The binder covers a face of the ubiquitin-like protein NEDD8 made up of a β-sheet, its neighbouring loops and the start of the C-terminal tail. Hydrophobic side chains lie among polar and positively charged ones on this surface.

NEDD8 sequence: MLIKVKTLTGKEIEIDIEPTDKVERIKERVEEKEGIPPQQQRLIYSGKQMNDEKTAADYKILGGSVLHLVLALRGGGGLRQ

The binder is a nanobody (VHH), numbered sequentially rather than by an antibody scheme.

Starting sequence: QVQLQESGGGLVQPGGSLRLSCAASGFKERPIVMSWVRQAPGEGREWVSSISVENGATHYDDSVKGRFTIARDNVKNTLYLLMDSLKSDDTAVYYCTTLVLLRGTLLTEEVWGQGTQVTVSS

The two are predicted to dock like this:
Amino acid sequence: MLIKVKTLTGKEIEIDIEPTDKVERIKERVEEKEGIPPQQQRLIYSGKQMNDEKTAADYKILGGSVLHLVLALRGGGGLRQ
Amino acid sequence: QVQLQESGGGLVQPGGSLRLSCAASGFKERPIVMSWVRQAPGEGREWVSSISVENGATHYDDSVKGRFTIARDNVKNTLYLLMDSLKSDDTAVYYCTTLVLLRGTLLTEEVWGQGTQVTVSS
């Protein structure tokens, strides 16, 4: 299914995902198009920051859904090193 | 620097109500979204509710929809969670968290409060 990822600058990219895809996979697809490492990505859908270990289906993402991308100063969910 | 402090937790009977507050200070950074997240003993953190600062849009986890209400004081940066019809499954530490846009950048930082305990006796 095709979804959109929108940045704070208003840029929109389109990615093809499956409902079973984990958020970390979605971030990899964004990296392929934008060159932003997944560790710097924060994806927001329906007001919540998405967890890498959950799937698109867990967030009820459908075709035509819009995810919001913002950039982390540090890796999302905290750095251990 | 934004700093967050929660209050209003406590012990309540099933079916009871509580109002949680989150006082935010240090607003040189712009909050983008403010949220409540909870953690039950031995469990991972679970998102509860969010409010978008730009337009006031609210979102709820299905488990709390219709029972909890998120609100933001439009004069202060104080976030509330009005919790009604509480169940034992709502027992957790409740954290206030916000995603802030760092001044002069497109970079964001996640800020967390210390948490407030909510216990629903069963």

Nothing here is measured: all structures and binding effects are computed predictions. Each mutant is built on, and compared with, the best design so far, called the reference.

## Mutant 1

Problem: Is predicted binding tighter or looser after L102R and T108V in CDR3?

Solution: Looser. In the reference, binder Leu102 rests against target Leu73. Binder Thr108 hydrogen-bonds to NEDD8's Arg42, touches its Val70 and pairs backbones with its Leu71 and Leu73. The mutant cannot be placed reliably, and either the added charge or the lost hydroxyl could be responsible.

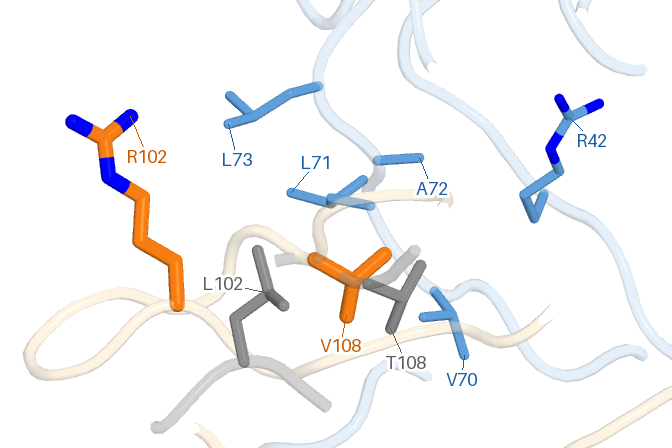
L102R and T108V near target Arg42, Val70 and Leu73, with old side chains gray, new ones orange and target residues blue. Dashes in these pictures mark polar contacts in a single prediction; the text goes by what most predictions agree on, which may be fewer bonds.

## Mutant 2

Problem: Would L106E in CDR3 be expected to mature affinity?

Solution: No, predicted affinity stays flat, and the reference stands. Binder Leu106 touches target Leu8, whereas the glutamate leans on the adjacent Thr9. This loop contact apparently does not require a hydrophobic side chain.

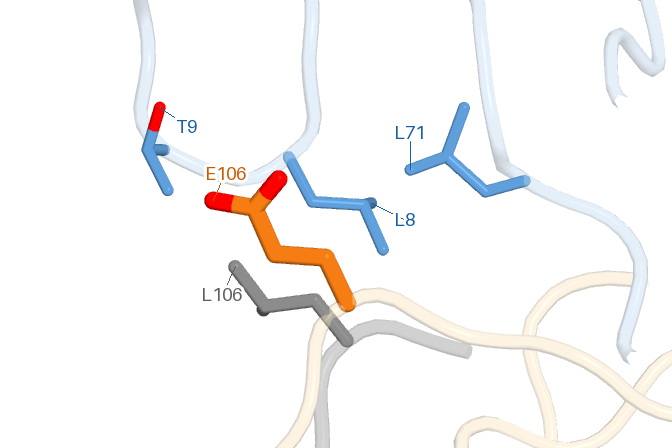
L106E beside target Leu8, Thr9 and Leu71.

## Mutant 3

Problem: With L102I and T108A, is the modelled complex more or less stable?

Solution: Less stable. No dependable structure emerges. Isoleucine keeps the greasy character that suits target Leu73, while alanine has no hydroxyl to offer target Arg42. Suspicion therefore falls on T108A, although the two effects cannot be separated.

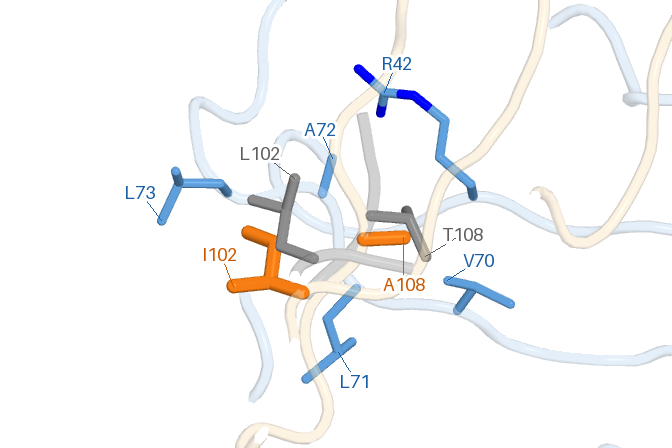
L102I and T108A near target Arg42, Val70 and Leu73.

## Mutant 4

Problem: After S50M in CDR2 and L107Y in CDR3, how well is the nanobody expected to bind?

Solution: Probably less well than before. Binder Ser50 hydrogen-bonds to the backbone of target Gly47, and binder Leu107 lies against target Leu71 and Leu73. Either larger replacement might crowd its site, but the mutant's placement is uncertain.

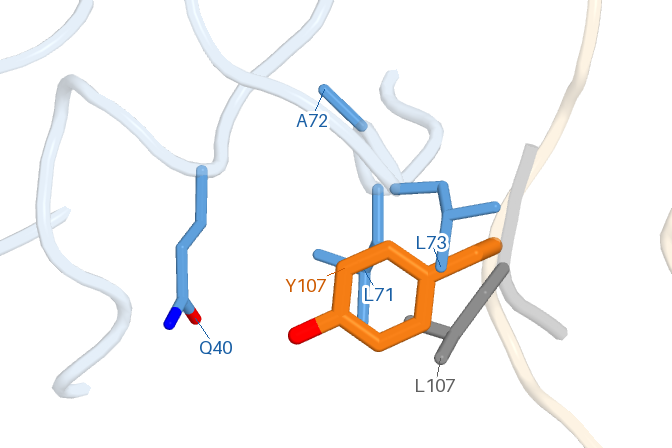
L107Y beside target Gln40, Leu71 and Leu73.

## Mutant 5

Problem: What is the predicted consequence of T108F?

Solution: Reduced binding. Phenylalanine removes the hydroxyl near target Arg42 and adds a ring where CDR3 runs close along NEDD8's backbone. Either could hurt, though there is no trustworthy structure to show how.

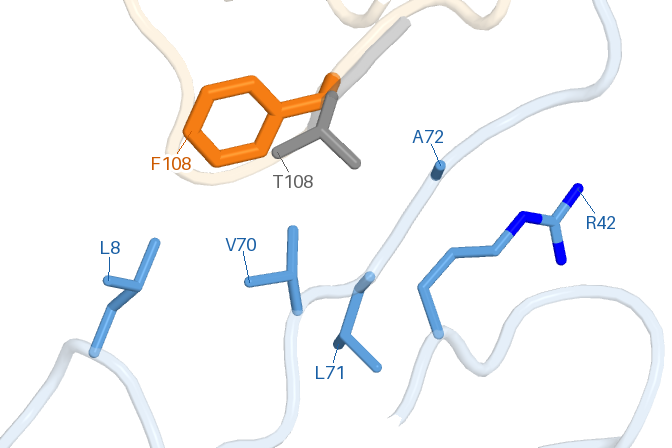
T108F among target Leu8, Arg42, Val70 and Leu71.

## Mutant 6

Problem: Do H59Q in CDR2 and E110Y in CDR3 make computed binding tighter or looser?

Solution: Looser. Binder His59 hydrogen-bonds to the backbone of target Ser46, and binder Glu110 to target Gln49. Both replacements can form hydrogen bonds, but perhaps not in the same geometry. The new contacts are unresolved, and neither mutation can be singled out.

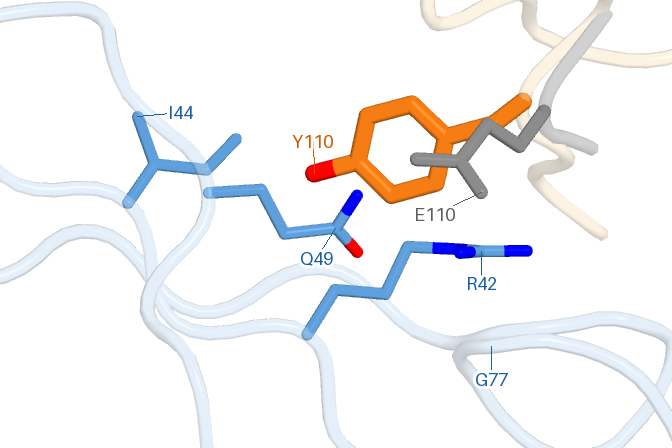
E110Y, overlaid on the reference's pose, near target Arg42, Ile44 and Gln49.

## Mutant 7

Problem: Is T108D predicted to be an affinity-maturing mutation?

Solution: No, it is predicted to erode affinity. Aspartate might seem a natural partner for target Arg42, yet the mutant finds no convincing fit. Together with valine, alanine and phenylalanine, it suggests that this site prefers a small, neutral side chain with a hydroxyl.

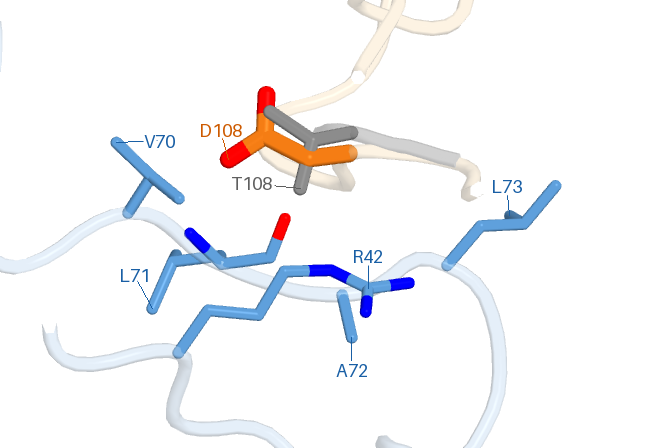
T108D, overlaid on the reference's pose, near target Arg42, Val70 and Leu71.

## Mutant 8

Problem: If S50Y and H59A go into CDR2, is the predicted complex more or less stable?

Solution: Less stable. The original residues both hydrogen-bond to the backbone of NEDD8's Ser46–Gly47 turn. Tyrosine may be too large for that close approach, and alanine too short to reach. With no reliable structure, both remain inferences.

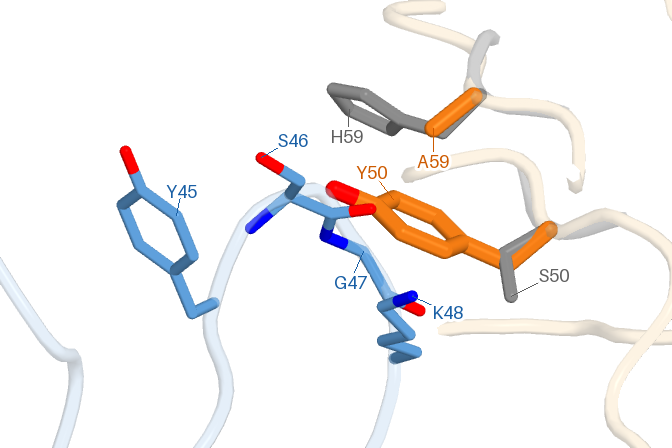
S50Y and H59A, overlaid on the reference's pose, beside target Ser46 and Gly47.

## Mutant 9

Problem: How well should the nanobody bind after L99D in CDR3?

Solution: Probably less well, by prediction. Binder Leu99 nestles against target Arg42 and Ile44. Where aspartate would sit is unclear, but burying its charge near the isoleucine plausibly costs more than attraction to the arginine repays.

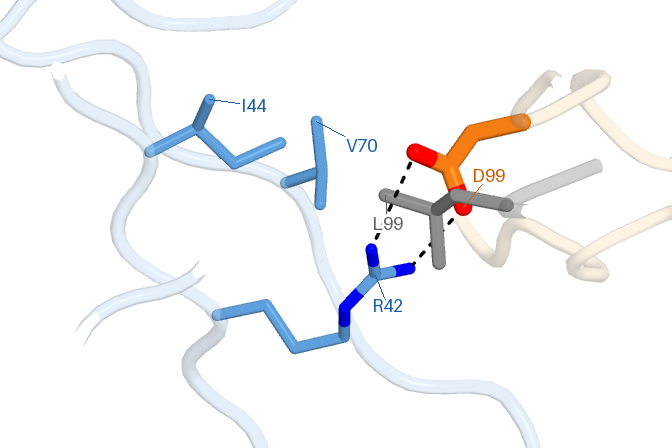
L99D near target Arg42, Ile44 and Val70.

## Mutant 10

Problem: What does S50Q mean for predicted binding to NEDD8?

Solution: Binding is reduced. This mutant isolates binder position 50, though it yields no firm structure. Glutamine is polar like serine, but probably too long to reproduce the hydrogen bond to the backbone of target Gly47.

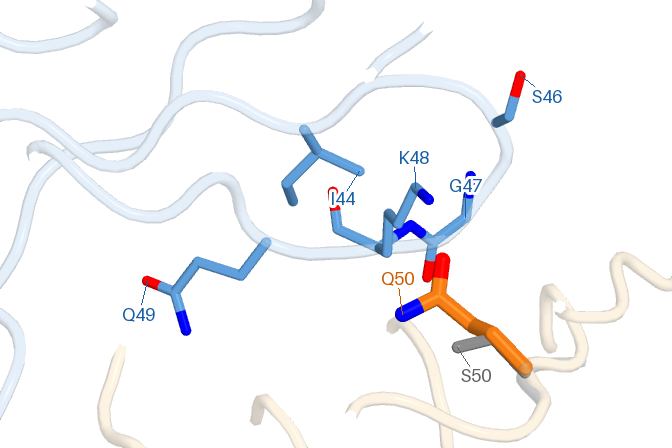
S50Q, overlaid on the reference's pose, near target Ser46, Gly47 and Lys48.

## Mutant 11

Problem: Is modelled binding tighter or looser after S52W in CDR2?

Solution: Tighter, and this mutant becomes the reference. Binder Ser52 has no lasting contact with NEDD8, whereas tryptophan reaches target Ile44, Gly47 and His68. Its broad ring likely covers hydrophobic surface that serine leaves open.

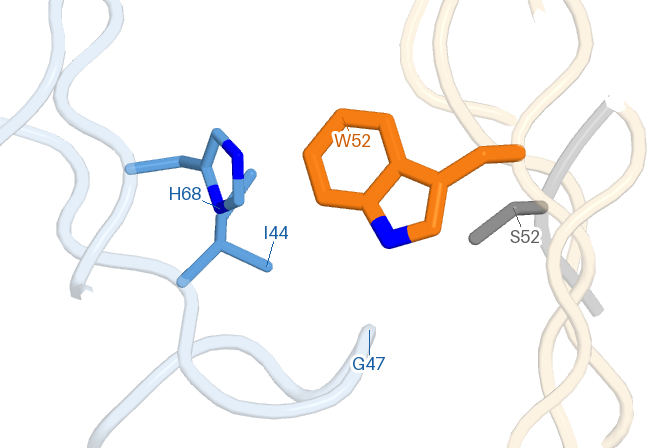
S52W beside target Ile44, Gly47 and His68.

## Mutant 12

Problem: Would H59Y with E110D be expected to mature affinity?

Solution: No, computed affinity is about level, and neither is kept. Tyrosine, like histidine, lies against target Ser46 and Gly47. Binder Asp110 retains the hydrogen bond to target Gln49 and adds a salt bridge to target Arg42, while binder Trp47 loses touch with target Gln81. The gain and loss may cancel.

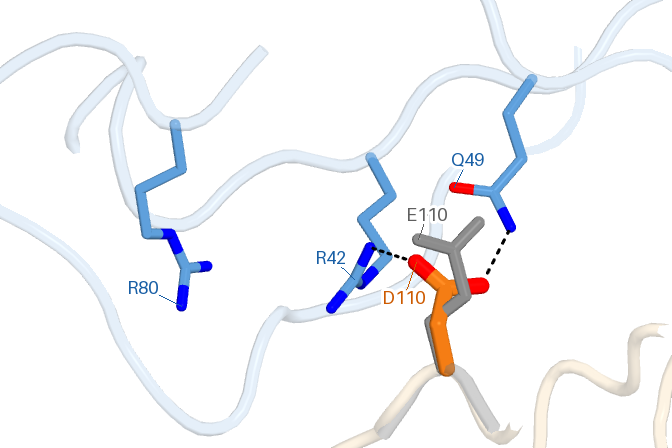
E110D near target Arg42, Gln49 and Arg80.

## Mutant 13

Problem: With V33L in CDR1, is the computed complex more or less stable?

Solution: Far more stable, so V33L joins S52W in the reference. Binder Val33 only grazes target Ile44 and Gly47, while leucine settles against both. Its extra reach seems to fill a gap without burying a polar group.

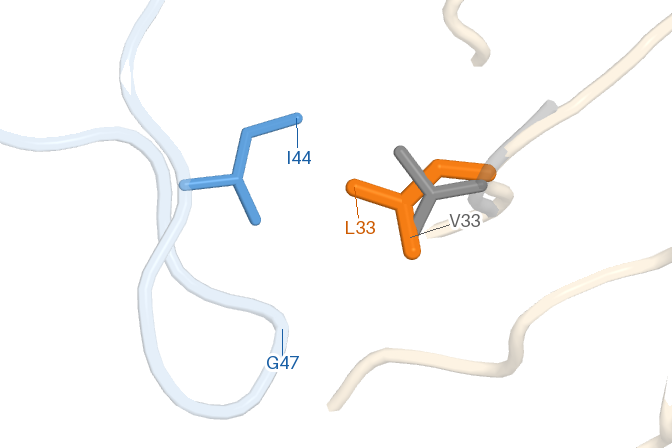
V33L beside target Ile44 and Gly47.

## Mutant 14

Problem: After E109D in CDR3, how well is the nanobody predicted to bind?

Solution: Probably about as well as before, and the reference is unchanged. Binder Glu109 merely brushes target Arg42, and aspartate makes similarly faint contact with target Arg42 and Leu73. Little appears to depend on this acid's length.

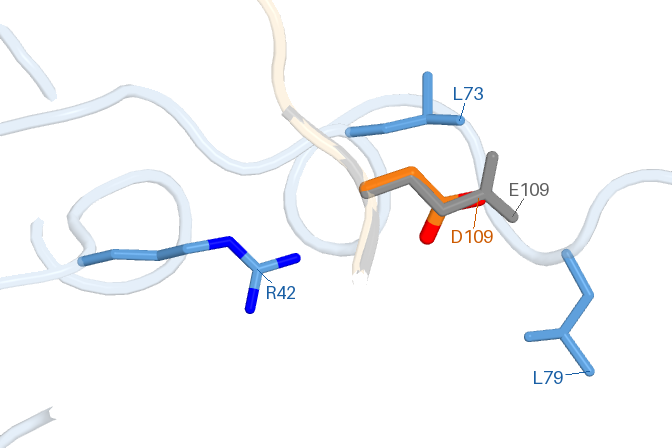
E109D near target Arg42, Leu73 and Leu79.

## Mutant 15

Problem: What is the expected binding consequence of S50D?

Solution: Greatly reduced binding is predicted, with no credible placement on NEDD8. Aspartate would bring a charge close to the backbone of target Gly47, where water may have little access. Like methionine, tyrosine and glutamine, it is also larger than serine, suggesting a cramped site.

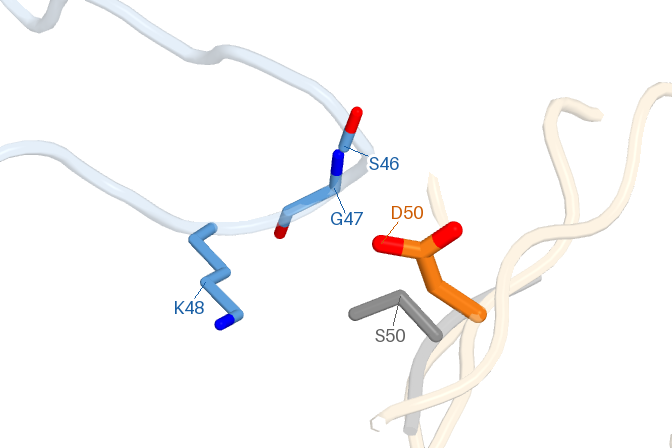
S50D beside target Ser46, Gly47 and Lys48.

## Mutant 16

Problem: Does E110T give tighter or looser predicted binding?

Solution: Looser. Threonine keeps the hydrogen bond to target Gln49 and adds another to target Arg42, although binder Leu99 loses contact with that glutamine. These contacts do not clearly explain the decline. Losing a negative charge near the arginine may matter.

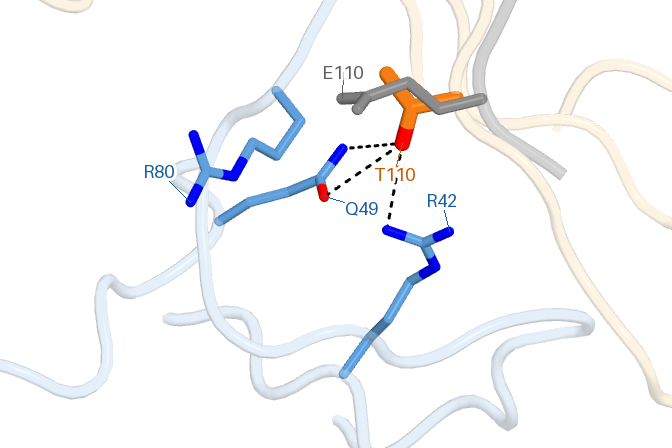
E110T near target Arg42, Gln49 and Arg80.

## Mutant 17

Problem: Is E110Y alone predicted to mature affinity?

Solution: No, it sharply erodes predicted affinity. The nanobody shifts, and tyrosine meets target Leu8 and His68 instead of Gln49. Binder Leu99 leaves target Arg42 and Gln49, and binder Leu102 leaves target Leu73. The bulky, neutral ring seems poorly suited to the glutamate's site.

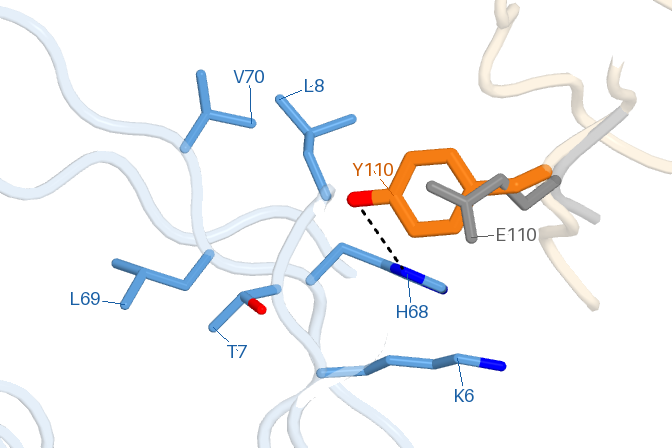
E110Y, with the old binder overlaid on the new pose, near target Leu8, His68 and Val70.

## Mutant 18

Problem: With E29G in CDR1 and T108S in CDR3, is the modelled complex more or less stable?

Solution: More stable, and both are kept. Binder position 29 has no persistent target contact before or after. Serine retains the hydrogen bonds to target Arg42 and Leu71, gives up contact with target Val70, and restores backbone pairing with target Leu73, absent in the preceding reference.

Elsewhere, binder Val37, Leu101 and Glu110 gain contacts with target Leu79, Leu8 and Gly78 respectively, while binder Leu33 loses target Gly47. Glycine's flexibility or serine's smaller size may let the loops resettle, but neither can take sole credit.

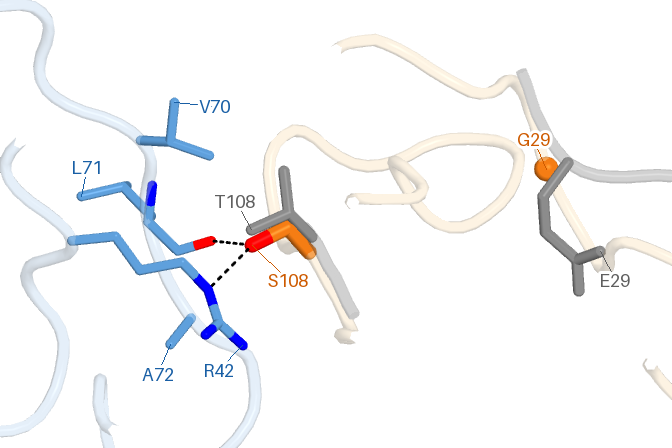
T108S and E29G, with target Arg42, Val70, Leu71 and Ala72.

## What NEDD8 wants from a binder

The best design carries E29G, V33L, S52W and T108S. It ranks far above the start in predicted binding, and its interface is modelled with confidence.

Final sequence: QVQLQESGGGLVQPGGSLRLSCAASGFKGRPILMSWVRQAPGEGREWVSSIWVENGATHYDDSVKGRFTIARDNVKNTLYLLMDSLKSDDTAVYYCTTLVLLRGTLLSEEVWGQGTQVTVSS

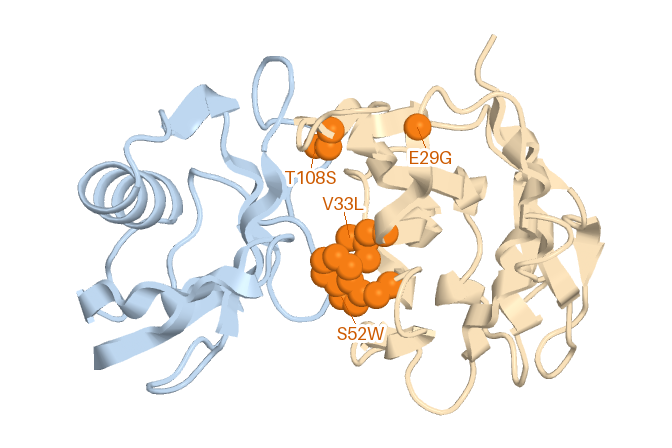
The final complex, with NEDD8 pale blue, the binder pale orange and side chains that differ from the start as orange spheres.

The predictions favor hydrophobic cover around target Ile44, supplied by leucine at binder position 33 and tryptophan at 52, with Leu99 retained nearby. Binder Leu102 and Leu107 lie against target Leu73, though neither is tested alone.

They also favor small hydroxyl side chains where the chains approach closely: serine at binder position 50, and serine or threonine at 108. An acid suits binder position 110, near target Arg42 and Gln49. The binder appears to tolerate Glu106, Asp109 and, alongside Asp110, Tyr59.

The changes to avoid in the binder, by these predictions, are larger residues at 50, an acid at 99, bulk or loss of the hydroxyl at 108, and neutral replacements at 110, especially tyrosine.